# Fitting a minibinder to an eL8/eL30/eS12/Gadd45 domain

The surface this binder covers is made of two helices, the loops that follow them and the neighboring strands, and it mixes polar side chains with tyrosine rings. It belongs to a ribosomal protein eL8/eL30/eS12/Gadd45 domain-containing protein from an Acholeplasmataceae bacterium.

The target sequence: MRGVLGLIQRARKLTTGTDLVINGLQKQEVYLVLVSSDASKNTKKKITDKANYYGVNILEIDDYLLNQSIGKMNVKVCGITDEGFANLLVSKKGM

The starting minibinder, 87 residues long: NNNAGGNSWYPLSTQKDAALERIEHLIRLARKFGASEEFLRRAYDLRAKLARVKTDEELAEVHREAAELMRELFKEFPAAADVPPDQ

Structure prediction before any mutation:
């Protein structure tokens, strides 16, 4: 099922992968981090530490829901690169 | 705030430690690229403000101000955007 994440992906306002998300955080281009519930403990810690450092919100999201919504498989970390969409996701809570 | 969904992954003290590192990096960049004394004073004032933070809302304000200062620095010194923070 497509949701708000599917719209964000079609608008090309997502970046995926731990390293690319960290780079986007450094450049102040990432406004929300989504981490899969299935991400390893080390991945969760690494990305959470970085989100905390930059003061960017992080949400845990069900692995199937994340990947189904953006038409991918095995994405564990995703960054929202549009502030409006990031705020929309936060306001919906529990995405 | 680290968790807009209502969950804090870290206690406020840990979050403030990370914010301090961010502000110290801002100060290091400002010195490296020769930002004005006025800019440096604003960064030092922000560091002092962080020391007084007691709530998630106050911390979020400090992060917004840090982001604003960093953006101003990047406008004046574009090469600053390519310098990663110390680990």
């Amino acid at each position: 099922m497509r949701g708000v994440l599917g719209l964000i992906q079609r608008a090309r306002k997502l970046t995926t992968g731990t390293d690319l998300v960290i780079n986007g955080l450094q450049k102040q281009e990432v406004y929300l981090v989504l981490v899969s519930s299935d991400a390893s403990k080390n991945t969760k810690k690494k990305i959470t530490d970085k989100a905390n450092y930059y003061g960017v919100n992080i949400l845990e999201i069900d692995d199937y829901l994340l990947n189904q919504s953006i038409g991918k498989m095995n994405v564990k970390v995703c960054g929202i690169t549009d502030e409006g969409f990031a705020n929309l996701l936060v306001s919906k809570k529990g995405m | 705030n680290n968790n807009a969904g209502g969950n804090s992954w870290y206690p406020l003290s840990t979050q403030k430690d990370a914010a301090l590192e961010r502000i110290e990096h801002l100060i290091r960049l400002a010195r490296k690229f020769g930002a004005s004394e006025e800019f440096l004073r604003r960064a030092y004032d922000l560091r002092a403000k962080l020391a007084r933070v007691k709530t998630d809302e106050e911390l979020a304000e400090v992060h917004r101000e840090a982001a604003e200062l960093m953006r101003e620095l990047f406008k004046e010194f574009p090469a600053a955007a390519d310098v990663p923070p110390d680990q």

At the outset, the binder's Trp9 and Tyr10 reach from a loop to the area around target Thr48. Binder helix 1 lies against target Asn52, Tyr53 and Tyr54, while helix 3 runs from target Gly55 to Gln28.

All structures and outcomes here are computed predictions, not laboratory measurements. Each variant carries substitutions in the binder and is compared with the template, the best design so far.

## The binder's tail and helix 4

Suppose Pro84→Asn were present: would the binder be poorer? Yes, it is predicted to be far poorer. Pro84, in the tail loop, only grazes target Gln26, yet the variant cannot be placed reliably on the target. So faint a contact does not explain the loss.

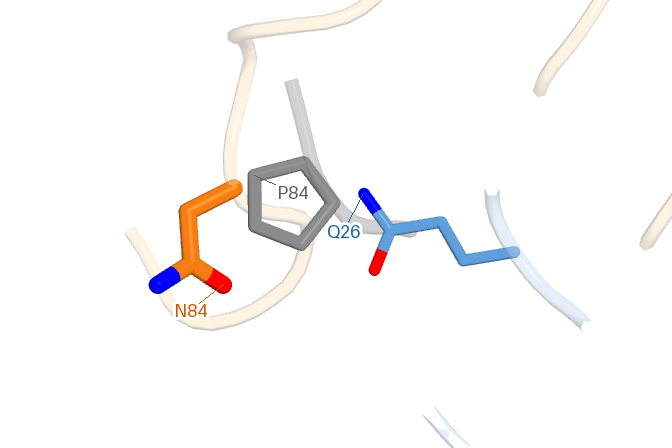
Pro84→Asn overlaid on the template's pose near target Gln26, with the old side chain gray, the new one orange and target residues blue. Throughout, dashed lines are the polar contacts of just the one model drawn; the discussion ignores those that don't recur across predictions.

Does Ala81→Phe hurt or help? It hurts predicted binding badly. Ala81, in helix 4, just brushes target Gln26, and with phenylalanine no convincing complex emerges. There may be too little room for a ring.

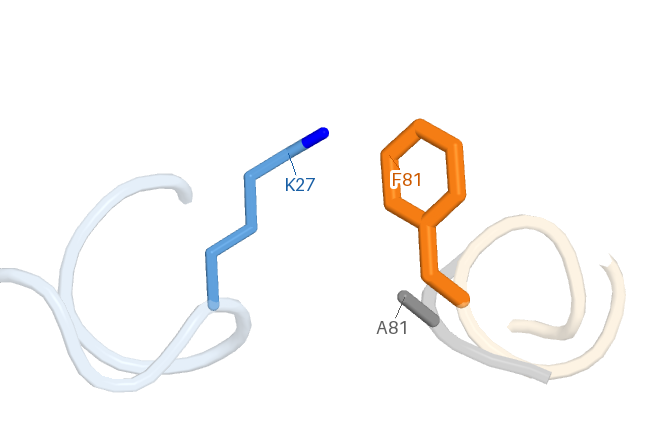
Ala81→Phe overlaid on the template's pose near target Lys27.

## Helix 1 and the target's paired tyrosines

Does Arg22→Tyr leave binding unchanged? No, predicted binding drops sharply. Arg22 ties two parts of the target together, hydrogen bonding to Gln28 and the backbone of Tyr54 while resting against Tyr53 and Tyr54. The variant has no dependable binding mode, probably because tyrosine lacks arginine's flexible reach and multiple hydrogen bond donors.

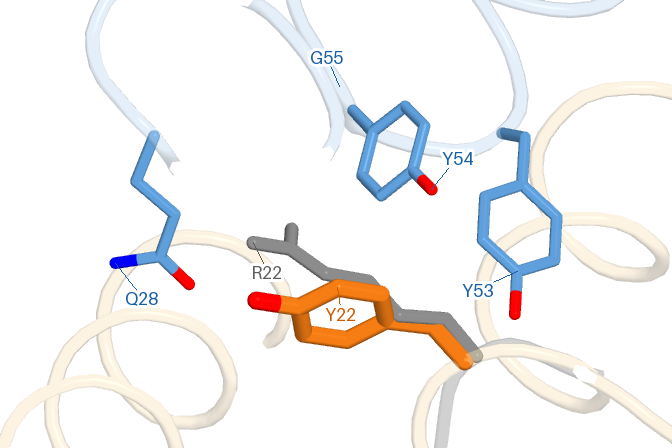
Arg22→Tyr overlaid on the template's pose, with target Gln28, Tyr53, Tyr54 and Gly55.

Does the Ala18→Pro variant lose or gain affinity? It is predicted to lose a great deal. Ala18 sits against target Asn52, whereas the variant's placement is uncertain. Proline has no backbone NH to donate and may distort helix 1 a turn before Arg22.

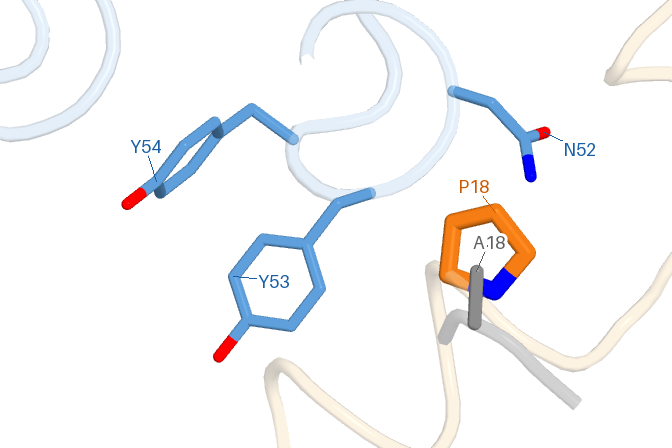
Ala18→Pro overlaid on the template's pose, with target Asn52, Tyr53 and Tyr54.

Is the Glu21→Lys variant at least as good as the template? Yes, it is predicted to be far better, and it becomes the template. Both side chains only skim target Tyr53. The new contacts appear on helix 3, where Arg71 now lies against target Gln28 and hydrogen bonds to its backbone and to target Tyr31. Reversing the charge may help indirectly, but the contacts at position 21 do not show how.

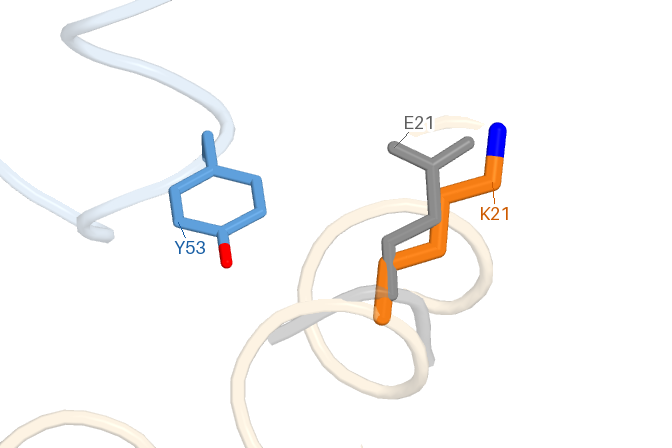
Glu21→Lys beside target Tyr53.

## Helices 1 and 3 across target Gln28 and Tyr54

With Arg71→Leu, would the binder become poorer? Yes, much poorer in the prediction. Leucine cannot make the arginine's hydrogen bonds to target Tyr31 and the Gln28 backbone, and the variant finds no reliable fit. A purely hydrophobic side chain seems ill suited to these polar partners.

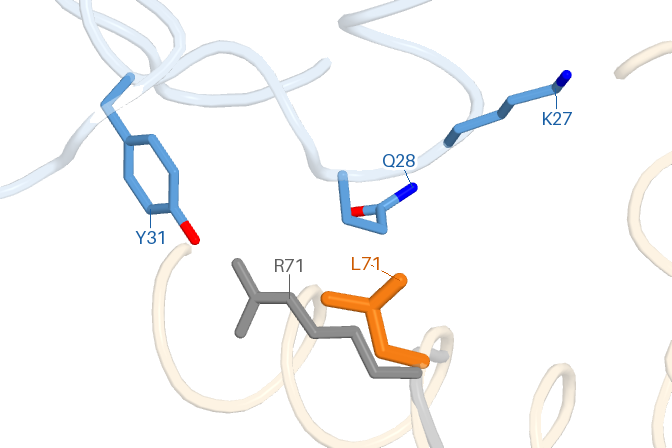
Arg71→Leu overlaid on the template's pose, with target Lys27, Gln28 and Tyr31.

Does Ala4→Glu/Arg22→Gln help or hurt? It greatly hurts computed binding, leaving no well-defined complex. Ala4, in the opening loop, hardly meets target Lys93, while Arg22 bridges target Gln28 and Tyr54. The arginine is the likelier cause, though this pair cannot separate the two.

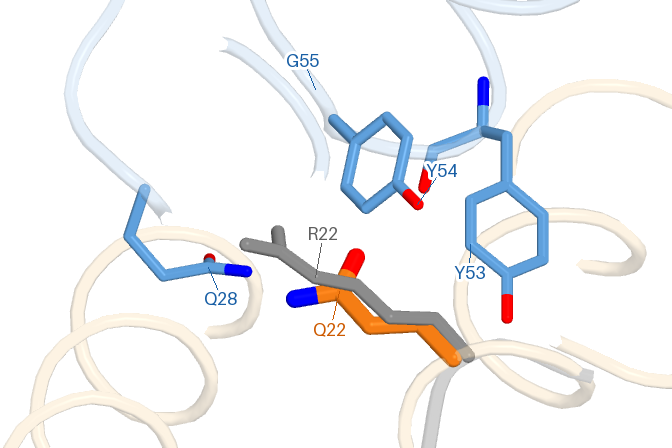
Arg22→Gln from the double variant, overlaid on the template's pose with target Gln28, Tyr53, Tyr54 and Gly55.

Does Arg22→Gln alone leave binding as it was? No, predicted binding falls steeply, again without a trustworthy placement, so this substitution is damaging by itself. Glutamine can hydrogen bond, but it is shorter and uncharged, and probably cannot span target Gln28 and Tyr54.

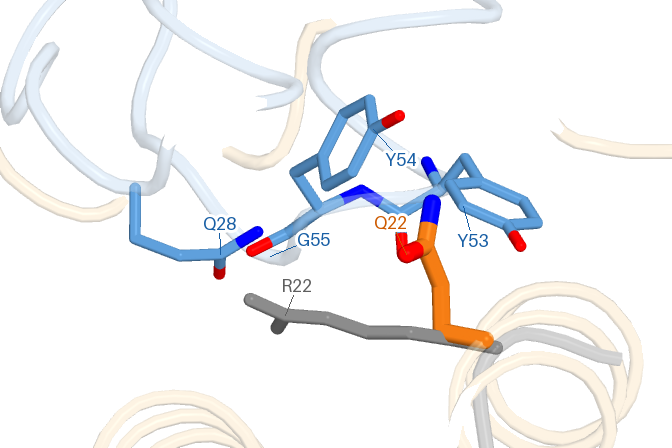
Arg22→Gln alone, overlaid on the template's pose with target Gln28, Tyr53, Tyr54 and Gly55.

Is affinity lost or gained with Arg71→Met? Much of the predicted affinity is lost, and the complex is poorly defined. Methionine is long and flexible, but like leucine it has no side-chain donor for target Gln28 or Tyr31. That suggests arginine's charged tip matters here.

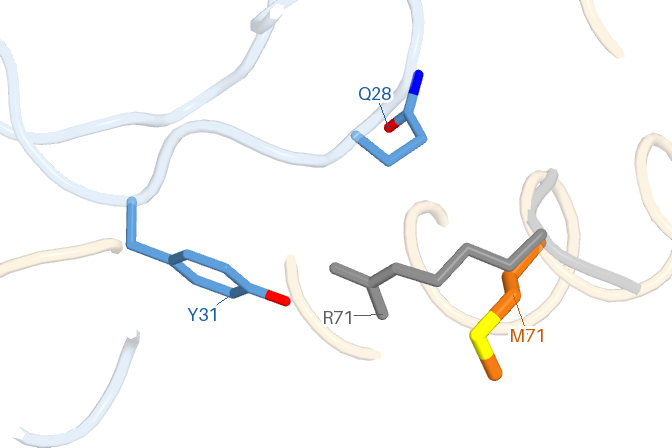
Arg71→Met overlaid on the template's pose, with target Gln28 and Tyr31.

Does Asn3→Glu/His63→Val clear the bar set by the template? No, it is predicted to fall far short. Asn3, in the opening loop, only grazes target Asn57, while His63 on helix 3 rests on target Tyr54 and Gly55. The variant has no credible docking. Valine may be a poor stand-in for a flat ring, but neither substitution is tested alone.

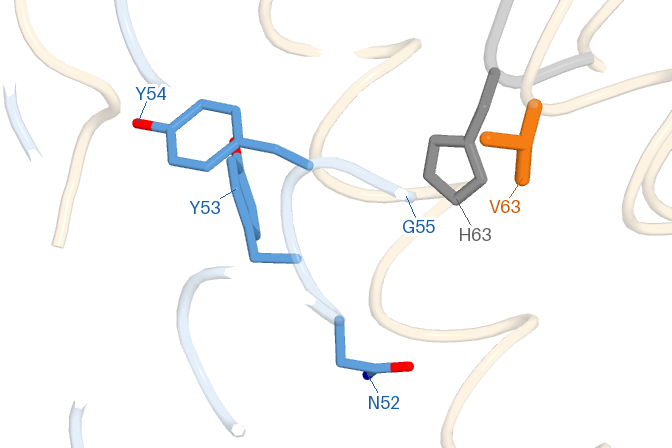
His63→Val with target Asn52, Tyr53, Tyr54 and Gly55.

Suppose the binder carried Ala67→Arg: would it bind less well? No, it is predicted to bind better, and the substitution joins Lys21 in the template. Ala67, on helix 3, by now barely reaches target Gln28. Arginine lies along target Gln28 and Tyr31 and hydrogen bonds to the backbones of Gln28 and Val30, whose carbonyls are natural partners for it. Binder Phe74 also settles against target Gln28, and binder Asp82 forms a salt bridge with target Lys27. These gains apparently outweigh the loss of Arg71's bond to target Tyr31.

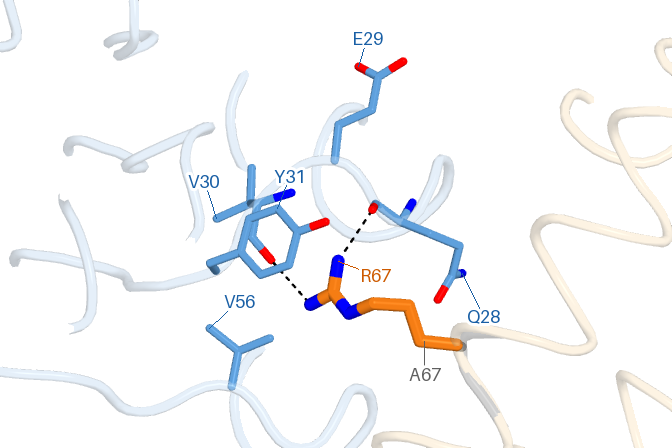
Ala67→Arg with target Gln28, Glu29, Val30, Tyr31 and Val56.

Does Lys21→Arg/Met70→Phe hurt or help? It helps predicted binding, and both substitutions enter the template. On helix 1, Arg21 leans on target Tyr53, which lysine only skimmed. On helix 3, Phe70 takes over methionine's contact with target Gln28. Each offers a flat group to a flat partner, a plausible benefit, but the credit cannot be divided.

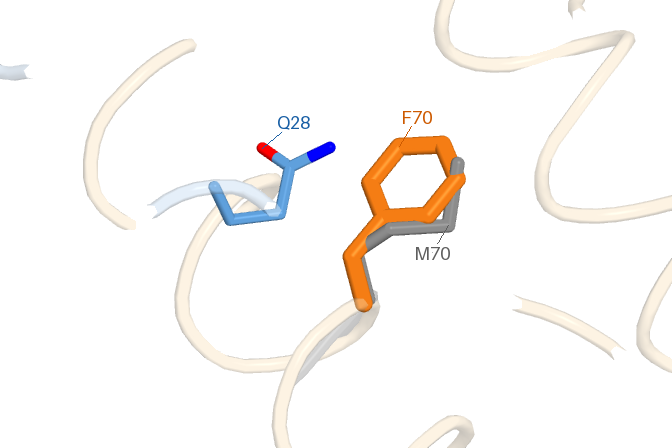
Met70→Phe beside target Gln28.

Is binding unchanged by Arg22→Lys? No, modelled binding is far weaker. Lysine keeps the charge, the contacts with target Tyr53 and Tyr54 and the bond to the Tyr54 backbone, but misses the bond to target Gln28. Binder His63 also loses target Tyr54, and binder Arg71 and Phe74 no longer rest on Gln28. Charge alone seems insufficient: bridging both sites probably takes arginine's forked end.

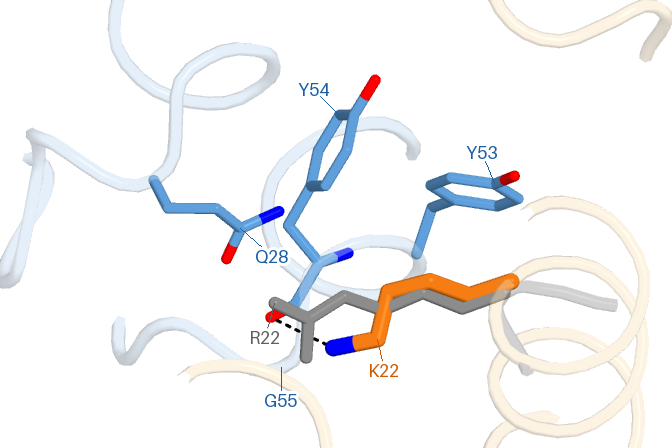
Arg22→Lys with target Gln28, Tyr53, Tyr54 and Gly55.

## Helix 3 and the edges of the interface

Does Arg67→Ile/Pro84→Ile at least match the template? No, its predicted binding is far worse. Ile67 scarcely reaches target Gln28, giving up arginine's backbone bonds and its contact with target Tyr31. Ile84 grazes target Gln26 as proline did. Binder His63 loses target Tyr54, and binder Asp82 loses its salt bridge. The contacts point to position 67, although position 84 may contribute.

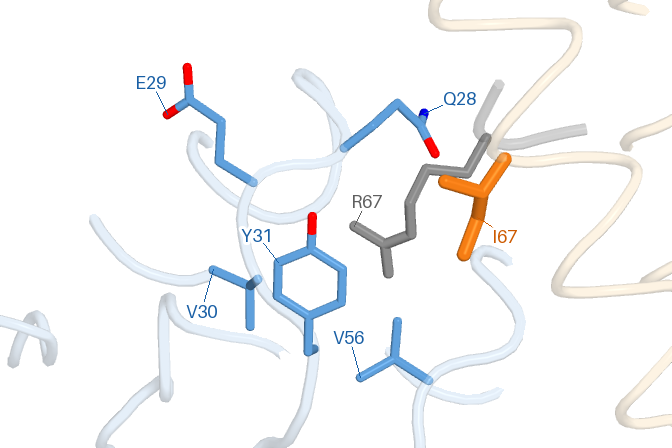
Arg67→Ile with target Gln28, Glu29, Val30, Tyr31 and Val56.

Does the Tyr10→Gln/Ala81→Tyr variant gain or lose affinity? It is expected to lose heavily, and no reliable complex is found. In the template, Tyr10 covers target Thr48 and Asn52 and hydrogen bonds to Asp49, while Ala81's backbone now bonds to target Gln26. Removing one ring, crowding in another, or both could be responsible.

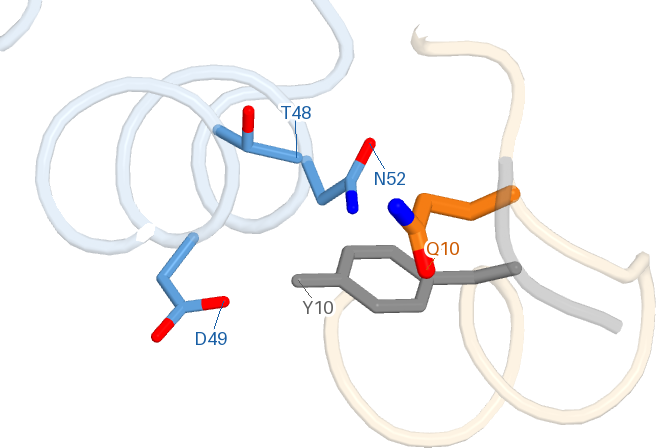
Tyr10→Gln with target Thr48, Asp49 and Asn52.

Would Gln15→Met/Arg71→Lys make a poorer binder? No, it is predicted to be about as good, and the template stays as it is. Position 15, on helix 1, only brushes target Asn52 either way. Lys71 keeps the contact with target Gln28 and adds a hydrogen bond to target Tyr31. This fits a preference for a positively charged donor, though leucine and methionine were tried on an earlier template.

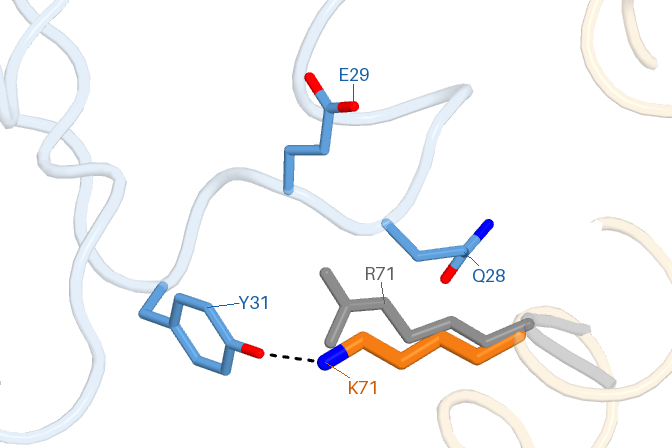
Arg71→Lys with target Gln28, Glu29 and Tyr31.

Does Pro84→Ala leave binding unchanged? Yes, predicted binding is about the same, and the template keeps proline. Both residues make only glancing contact with target Gln26. The proline ring thus seems dispensable in this template, and the earlier loss with asparagine remains unexplained.

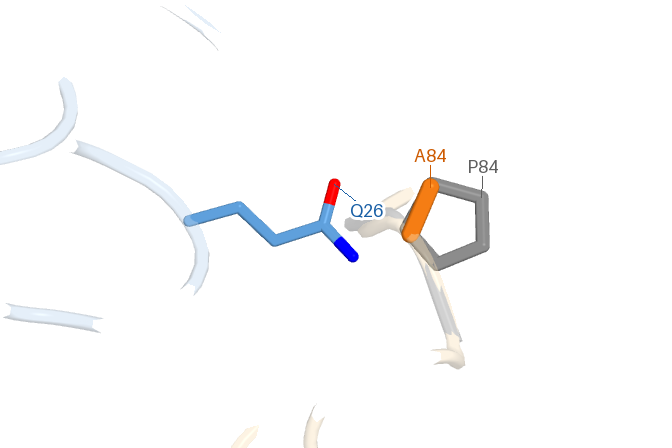
Pro84→Ala beside target Gln26.

Does Phe70→Gln measure up to the template? No, it falls far short in predicted binding. Where phenylalanine lay against target Gln28, glutamine hydrogen bonds to the backbone of target Gln26, and the binder shifts. Its Arg67 loses the bonds to the target's Gln28 and Val30 backbone, and its His63 leaves target Tyr54. A nonpolar side chain here probably helps keep helix 3 in register.

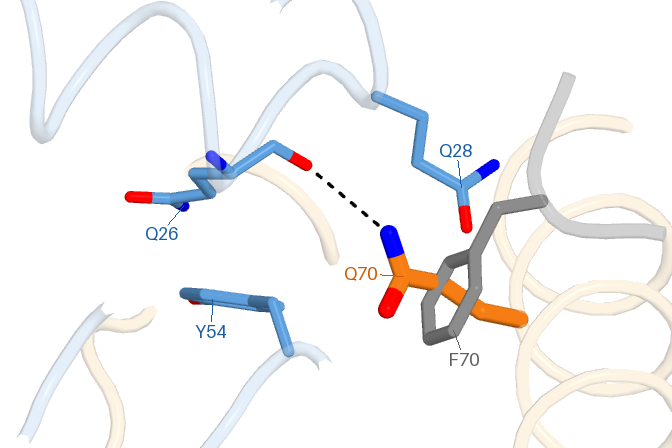
Phe70→Gln with target Gln26, Gln28 and Tyr54.

## The whole interface

The best design carries Glu21→Arg/Ala67→Arg/Met70→Phe. It is predicted to bind far better than the starting design, with a confidently modelled interface.

Its sequence: NNNAGGNSWYPLSTQKDAALRRIEHLIRLARKFGASEEFLRRAYDLRAKLARVKTDEELAEVHREARELFRELFKEFPAAADVPPDQ

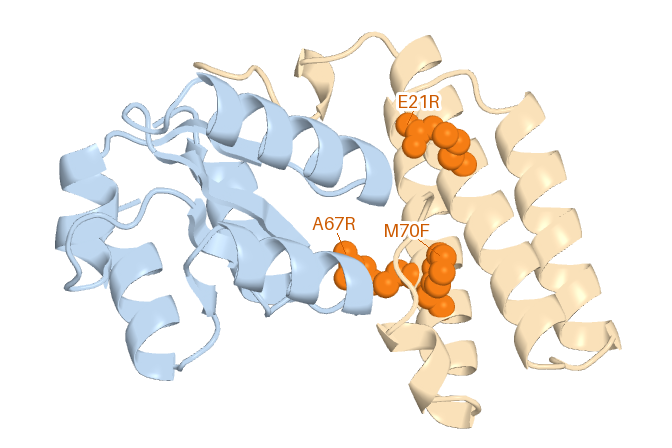
The final complex, with the target pale blue, the binder pale orange and side chains that differ from the start as orange spheres.

The predictions favor a binder that surrounds target Gln28 and covers target Tyr53 and Tyr54. Arginine at binder position 22 links these sites, and arginine at 67 grips the backbone of the target's Gln28 loop. Around them, the favored side chains are large and nonpolar at 70, and long and positively charged at 21 and 71. Binder Trp9, Tyr10, His63 and Phe74 supply rings for packing and Asp82 a salt bridge, though none is tested on its own.

The same predictions argue against replacing Arg22, even with lysine, and against leucine or methionine at 71, glutamine at 70, proline at 18, a bulky ring at 81 or asparagine at 84. On this surface, a new hydrogen bond appears worth having only if the binder stays seated on its main contacts.